# Designing a minibinder against a radical SAM protein from Duncaniella

The surface this binder covers has three parts: an exposed β-strand, a largely hydrophobic helix beside it, and a stretch of sheet that mixes nonpolar side chains with asparagines. It belongs to a radical SAM protein from an uncultured Duncaniella species, and the sequence may be just one domain.

Target: MLDTTGANPFALSYNKLMDVALLLRKYLPHMVSFGMFARVTDITPKTVEELKNLHHLKLDSINIGIETAHDPTLERMSKGYYAFDILEQLSKLDEAGIRYNVFYLNGLGGKGNGVASAIATADVFNQLHPCIINIVSLTIFPESQLYQEVINGTYVEEPEIERLMEMRTLIDRLNIRVNLLGHHVSNTVPITGALPDDKAAILREFDKAITKFPEKELKAYRSRIWHL

Starting minibinder, 87 residues: GDDDDGSIHVVIKISDDDDGDGDVLVVAVVLPKDVEVDEDDVIDFVEKIASLFGVPLKDKIPIIRIDDDDDDDDDIKIFEKLLEVLN

Predicted starting complex, target first:
């Protein structure tokens, strides 16, 4: 999963995106929205005026792989952007009136970085207006470069208890109205809810899991789910 | 219904081919249950979109049908369905 450097549809130039939008309008004149998956850096070359023009043509759903706003992790993973870029580029979507959803990649920072990643990311999201925050937990596949770094000891996987603390910290620190989705199979504690209304109940579920399950059981359970 | 106020949404993603040989375009079309689309028109414009991206189209075009009873839940239901369909 970490090796996601493949193409995204929003990487197209503004002019090509306009061609897509006009083609959709021609074939689906009653379409109310279209959307695309994007990286943060796919937004960078588009101006607010260009984004507004696309929005007038019904661009209104961008799904963005943020990963984290923890700068040391972003640097470590060579993501090509920093927390300031996330804030700056997604603020352009807010100004254009375009709705967007964000993916948070829990555990990306590795051992000892979970809480810092959650804090840094919540602080950025609190300045933004995502519709949905989708939480996915990091999976390190044997063919990835990060797997080799685990093998040679230059990267240490975040322990399962720390992964729960990371998600808890993120949710606890969020103070915007937003929908949380986190029932992806990679998450050992599945969550769904609307903030702020469901925050306390969600935090109680994390507190129960952290108290009830030792690290070894969480790790074994995750490993068994992946092999099935 | 035939009141023509249906909520048609289109979502575009580039995904790995299941056989692992490269990228494919995935276009999901989300419709209310009572809205019909001409399948040949959908294939035609999706092929034109794929040409703009320069990647081959996945063989099946996911058509997602939703109940349009509760406007507040539609965005979340659409997103969840997209995650299931688009991987």
């Amino acid at each position: 999963m970490l090796d996601t450097t493949g193409a995204n549809p929003f990487a197209l130039s503004y002019n090509k995106l306009m061609d897509v939008a006009l083609l959709l309008r021609k074939y689906l004149p009653h379409m109310v929205s279209f959307g695309m998956f994007a990286r943060v850096t796919d937004i960078t070359p588009k101006t607010v005026e260009e984004l507004k023009n696309l929005h007038h043509l019904k661009l209104d759903s961008i799904n963005i792989g943020i990963e984290t706003a923890h700068d040391p992790t972003l640097e470590r993973m060579s993501k090509g952007y920093y927390a300031f870029d996330i804030l700056e580029q997604l603020s352009k979507l807010d100004e254009a009136g375009i709705r967007y959803n964000v993916f948070y990649l829990n555990g990306l920072g590795g051992k000892g970085n979970g809480v810092a990643s959650a804090i840094a990311t919540a602080d950025v999201f609190n300045q933004l207006h995502p519709c949905i925050i989708n939480i996915v937990s990091l999976t390190i596949f044997p063919e990835s470069q990060l797997y080799q770094e685990v093998i040679n000891g230059t990267y240490v996987e975040e322990p399962e208890i720390e992964r729960l603390m990371e998600m808890r910290t993120l949710i606890d620190r969020l103070n915007i109205r937003v929908n949380l989705l986190g029932h992806h199979v990679s998450n050992t504690v599945p969550i769904t809810g609307a903030l702020p209304d469901d925050k306390a109940a969600i935090l109680r579920e994390f507190d129960k899991a952290i108290t009830k399950f030792p690290e070894k059981e969480l790790k074994a359970y995750r490993s068994r789910i992946w092999h099935l | 219904g035939d009141d023509d106020d249906g909520s048609i949404h289109v979502v575009i993603k580039i995904s790995d081919d299941d056989d692992g040989d490269g990228d494919v375009l995935v276009v999901a079309v989300v419709l209310p249950k009572d809205v019909e689309v001409d399948e040949d028109d959908v294939i035609d414009f999706v092929e034109k979109i794929a040409s703009l991206f320069g990647v081959p189209l996945k063989d099946k075009i996911p058509i997602i049908r939703i109940d349009d009873d509760d406007d507040d839940d539609d965005d979340i239901k659409i997103f969840e369905k997209l995650l299931e369909v688009l991987n």

Nothing here is measured in a lab, so every structure and outcome is a computed prediction.

The binder's strand 1 pairs with the target's strand at S33 to F37. Its helix 1 lies against the target's helix at D19 to Y27, and its helix 2 covers the sheet around the target's F103 and I132. Substitutions always refer to the binder, and each candidate is built on, and compared with, the best design so far.

## Helix 2 and the target's sheet

Modeling suggests that with I76K+L83T the binder retains its affinity. The lysine trades I76's contact with the target's N179 for one with L181, and the threonine still reaches the target's F103. Nearby, binder F79 picks up the target's N63, while binder L86 leaves the target's F37. This patch seems to accommodate more polar side chains, but the starting design stays in place.

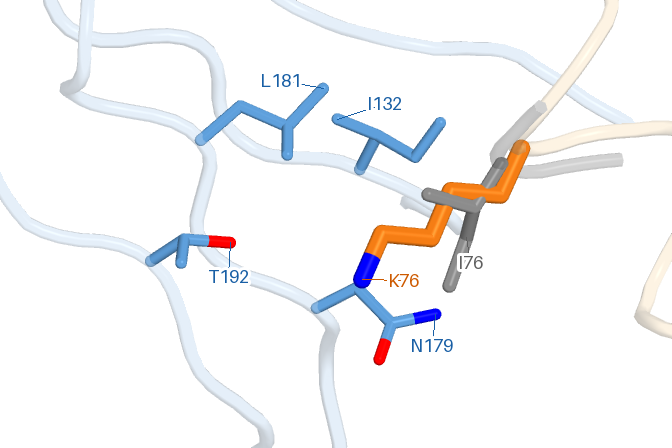
I76K with target residues I132, N179, L181 and T192, showing the old side chain in gray, the new one in orange and the target in blue. Only one of the repeated predictions is pictured each time, with dashes for its possible hydrogen bonds; the text follows the consensus of the predictions, so the two can differ.

With F79H, predicted binding comes out about equal to the best design so far. The phenylalanine spans the target's N101, F103, I132, N134 and L181. Histidine gives up F103 and L181 but hydrogen bonds to N134, which may offset the lost packing. It is not kept.

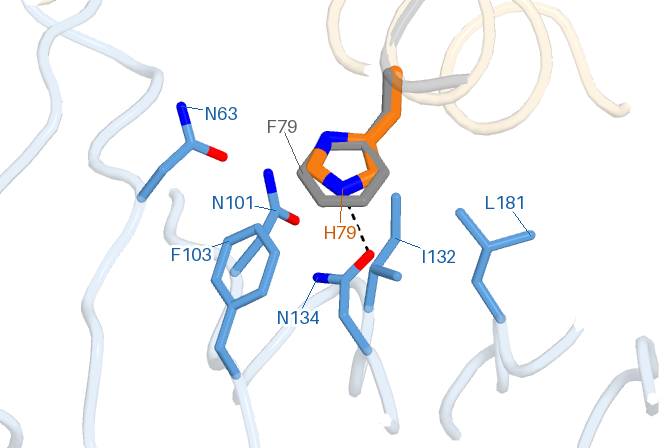
F79H among target residues N63, N101, F103, I132, N134 and L181.

## Helix 1 and the N-terminal loop

Should the binder carry D41E+I49L, its affinity is expected to rise. Position 41 only grazes the target's Y27 with either acid. At 49, isoleucine rests on the target's L23 and L24, and leucine adds V20. Leucine branches farther from the backbone and suits helices well, so a better fit against this nonpolar face is plausible, though the pair is not separated here. Both substitutions are carried forward.

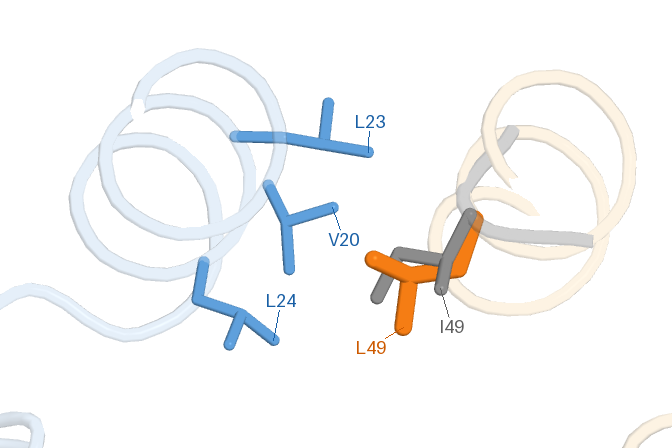
I49L beside target residues V20, L23 and L24.

S7K is probably a neutral change, going by the prediction. Serine and lysine alike just brush the target's V32, so the added charge finds no partner from this loop position. The serine stays.

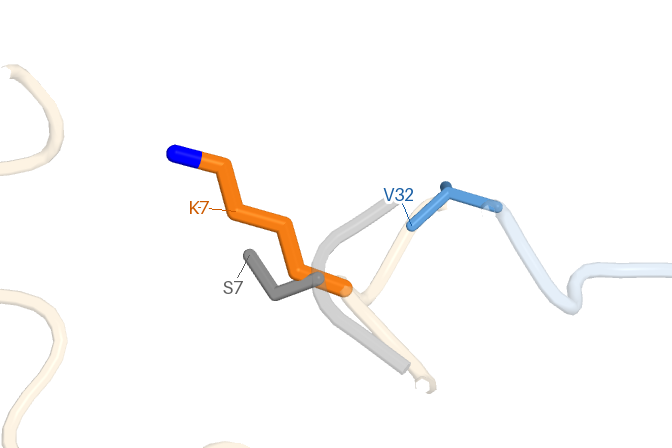
S7K near target residue V32.

With L52F, the modeled binder grips the target less well. The ring keeps leucine's contacts with the target's D19 and V20 and adds L23. However, binder K48 loses its hydrogen bond to the target's Y27, and binder L49 comes off the target's L24. The extra bulk may disturb how the neighboring helix turns sit, and L52 is retained.

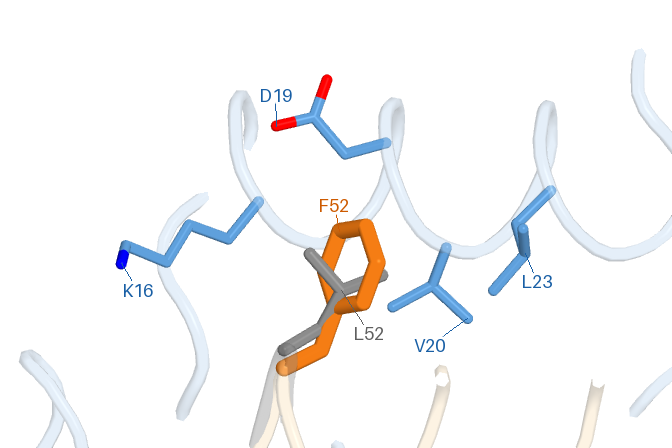
L52F with target residues K16, D19, V20 and L23.

Modeling suggests that with I8N the binder loses a great deal of affinity. Binder I8 makes a backbone hydrogen bond with the target's V32, whereas the asparagine has no stable contact. The whole binder shifts: its H9 leaves the target's V32 and S33, its V10 leaves L24, and its V27 and A28 meet the target's F34 and G35. Since the lost bond belongs to the backbone, the side chain probably acts indirectly, holding the strand's entrance in shape. The candidate is dropped.

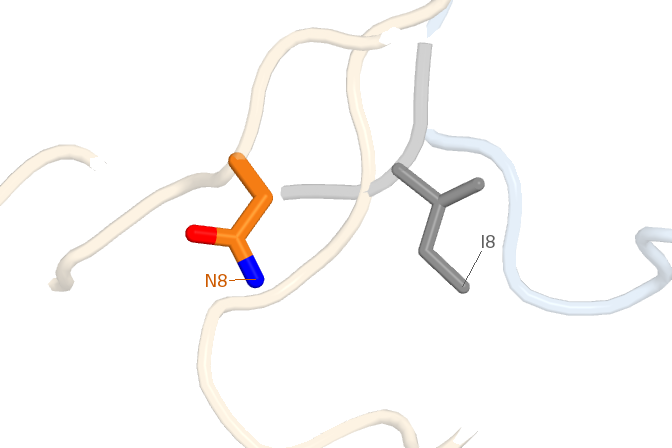
I8N, with the old binder laid onto the new pose and no target residue close enough to draw.

## Strand 1 and the flanking helices

With K13H+D16N, computed binding is about level with the best design so far. Histidine keeps the lysine's contact with the target's F37 but loses its salt bridge to the target's D3. Position 16 goes from skimming D3 to having no steady partner. The salt bridge appears dispensable, as exposed ones often are, and neither substitution is adopted.

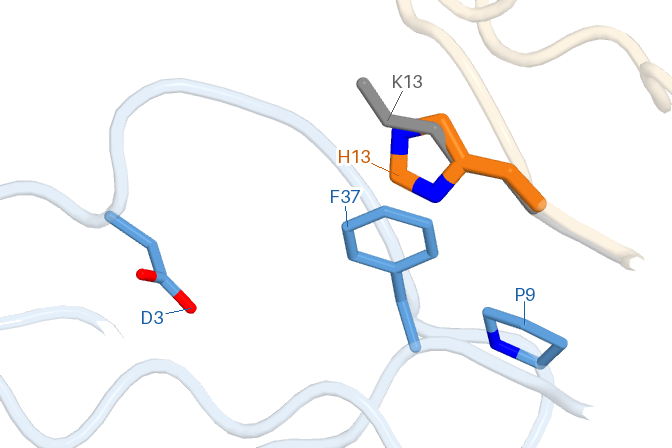
K13H with target residues D3, P9 and F37.

Should the binder carry F79N+E80I, its predicted affinity holds steady. N79 gives up most of the ring's packing, keeping the target's I132 and hydrogen bonding to N101. I80 loses the glutamate's hydrogen bond to the target's H183 but touches I132 as well as L181. Binder I76 and L83 also gain contacts, while binder V10 loses the target's L24. This mixed surface again seems to accept an exchange of polar and nonpolar interactions, and the design is left as it was.

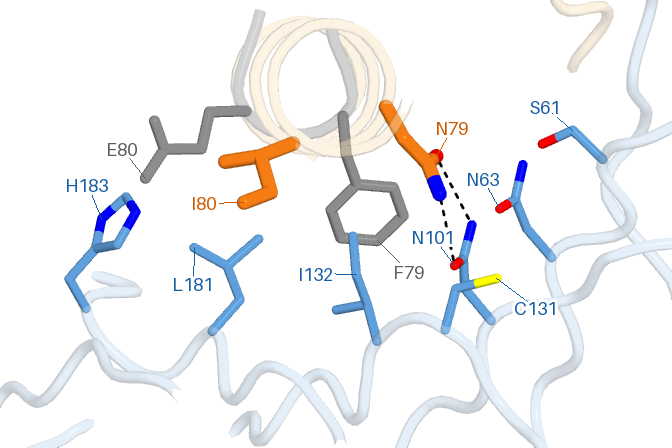
F79N+E80I with target residues including N101, I132, L181 and H183.

F45I+F53H is predicted to make a much weaker binder. I45 keeps the target's Y27 and L28 but no longer reaches L24. H53 only skims the target's L12 and V20, where phenylalanine sat against both and against P9. The binder moves, and its I8 and H9 lose their hydrogen bonds to the target's strand. Thinning the hydrophobic contact at both ends of the helix is a likely cause, though the blame cannot be divided. Both are discarded.

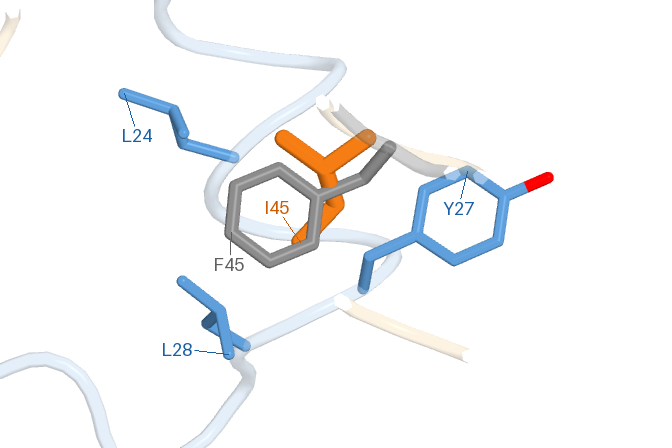
F45I with target residues L24, Y27 and L28.

With K48N+F53I, the predicted grip on the target weakens. Asparagine still touches the target's L23 and hydrogen bonds to Y27, but lacks lysine's packing along that ring. I53 retains only the target's L12, losing P9 and V20. Binder L49 also leaves the target's L24, and a new backbone hydrogen bond from binder L52 to the target's K16 apparently cannot compensate. Shorter side chains seem to leave this face underfilled, so the pair is set aside.

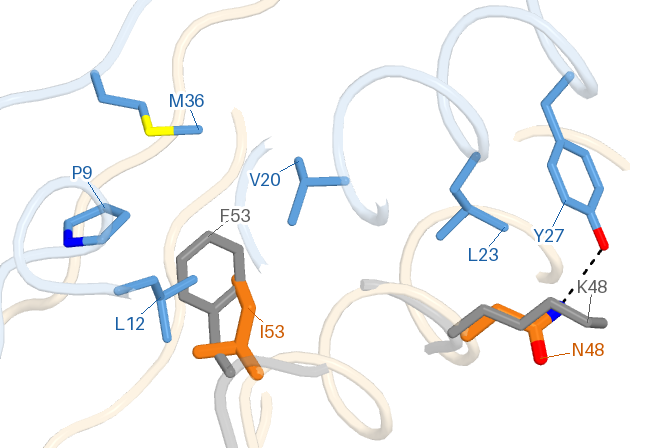
K48N+F53I with target residues P9, L12, V20, L23, Y27 and M36.

Modeling suggests that I8S costs the binder much of its affinity. As with asparagine, the backbone bond to the target's V32 disappears, binder H9 and V10 lose contacts, and the binder settles with its V27 and A28 against the target's strand. Two polar residues of different sizes give much the same shift, which points to a need for isoleucine's nonpolar, β-branched character. I8 stays.

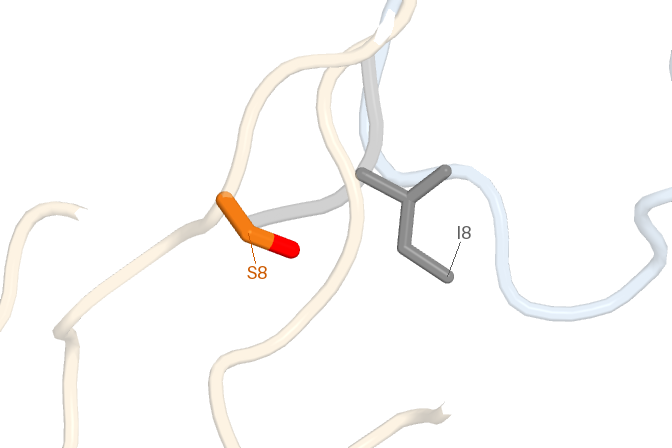
I8S, with the old binder superposed on the new pose and no target residue near enough to show.

With I12N+K48I, predicted binding comes out far weaker than for the best design so far. Binder I12 normally nestles against the target's P9 and M36 while its backbone pairs with G35 and F37, and binder K48 engages the target's L23 and Y27. The variant cannot be placed on the target with confidence, so there are no new contacts to read. An amide in a greasy site could be costly, as could losing the bond to Y27. Neither substitution is kept.

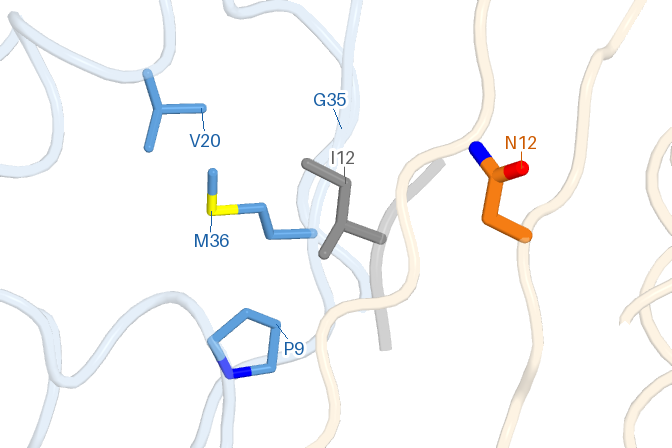
I12N, with the variant laid onto the earlier design's pose beside target residues P9, V20, G35 and M36.

Should the binder carry I12L+L49I, its affinity is expected to fall. L12 preserves isoleucine's packing and backbone bonds, while going back to I49 loses the target's V20. That fits the earlier gain with I49L, although leucine's lower strand propensity at 12 could also contribute. I12 and L49 both remain.

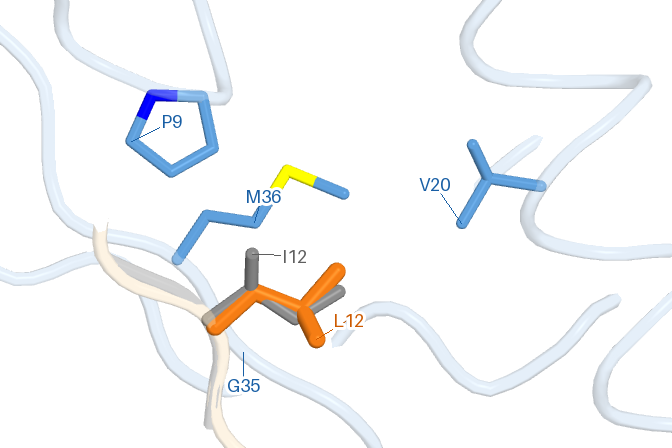
I12L with target residues P9, V20, G35 and M36.

## The helix faces and the interface rim

F45M probably makes a better binder, according to the model. Methionine touches the same target residues as phenylalanine, L24, Y27 and L28, so the contacts alone do not explain the gain. Its flexible chain may fit among them more comfortably than a rigid ring, while still reaching L24, which isoleucine did not. F45M joins the best design so far.

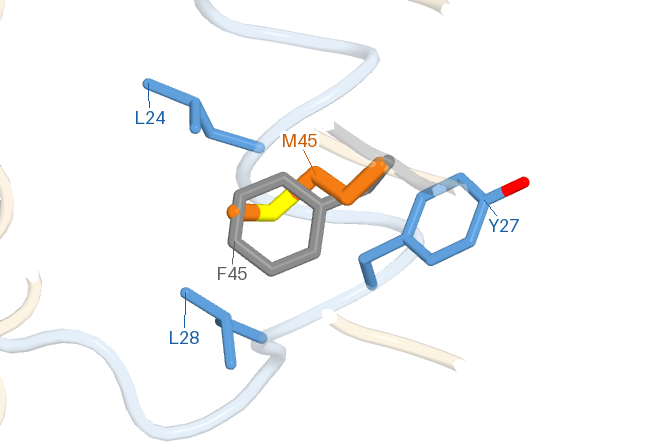
F45M against target residues L24, Y27 and L28.

With F53Y+L82V, the modeled grip is about the same. Tyrosine preserves the ring's packing on the target's P9, L12 and V20 and adds a hydrogen bond to the backbone of P9. The shorter V82 loses leucine's contact with the target's F37. The two effects may cancel or may both be small, and the pair is not carried forward.

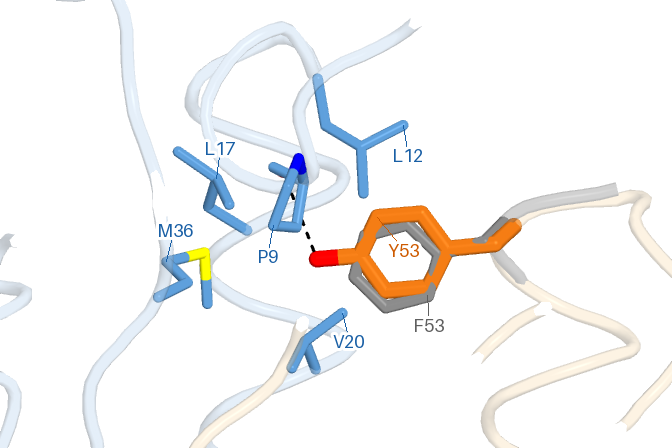
F53Y with target residues P9, L12, L17, V20 and M36.

Modeling suggests that with E80N the binder keeps its affinity. Asparagine still hydrogen bonds to the target's H183 but no longer rests on L181. Taken with the E80I candidate, this implies that the negative charge matters little. E80 is left in place.

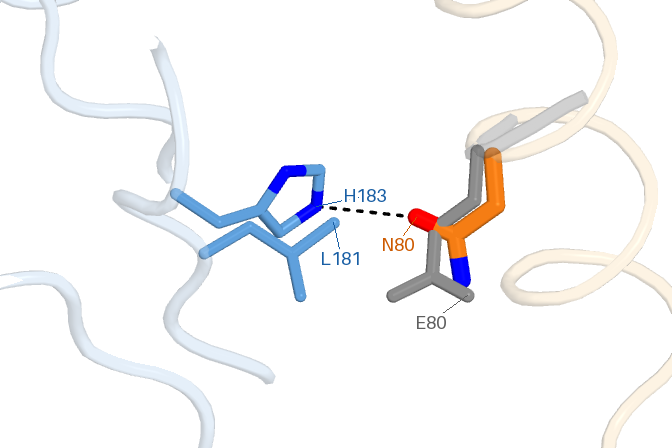
E80N with target residues L181 and H183.

With G6T, computed binding comes out about equal to the best design so far. Glycine lies at the fringe of the target's V32, and threonine leans on the target's H30. That peripheral contact seems to add little, and G6 stays.

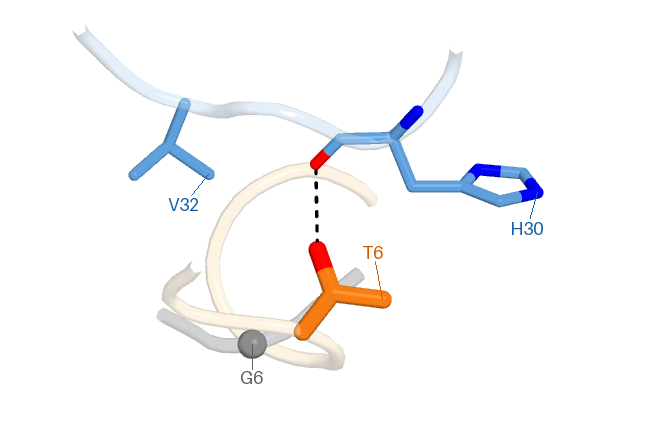
G6T near target residues H30 and V32.

## What this target wants from a binder

The best design overall carries D41E+F45M+I49L. It is predicted to bind better than the starting design, with a confidently modeled interface.

Final sequence: GDDDDGSIHVVIKISDDDDGDGDVLVVAVVLPKDVEVDEDEVIDMVEKLASLFGVPLKDKIPIIRIDDDDDDDDDIKIFEKLLEVLN

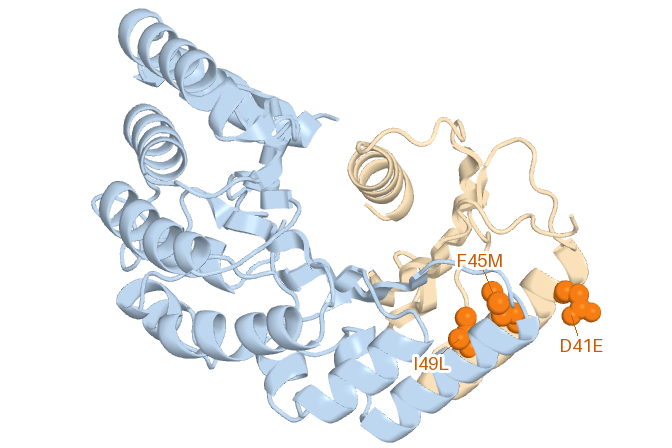
The final complex, with the target in pale blue, the binder in pale orange and the side chains that differ from the start as orange spheres.

The predictions favor an intact strand pairing, with binder I8, V10 and I12 bonded to the backbone of the target's V32 to F37. Keep isoleucine at 8 and 12. Polar residues at 8 displace the binder, and both candidates that alter 12 fare worse, though each carries a second substitution.

Against the target's helix, they favor well-fitted hydrophobic side chains on the binder: methionine at 45, leucine at 49 and 52, and phenylalanine or tyrosine at 53, with lysine at 48 lying along the target's Y27. Avoid phenylalanine at 52, and be wary of shortening 45, 48 or 53, which accompanies weaker predicted binding in paired substitutions.

Helix 2 covers a more forgiving surface, where the polar and nonpolar alternatives tried at binder positions 76, 79, 80 and 83 leave predicted affinity about unchanged. Binder positions 6, 7, 13 and 16 are similarly tolerant. The predicted gains come from helix 1, where it meets the target's V20, L23, L24, Y27 and L28.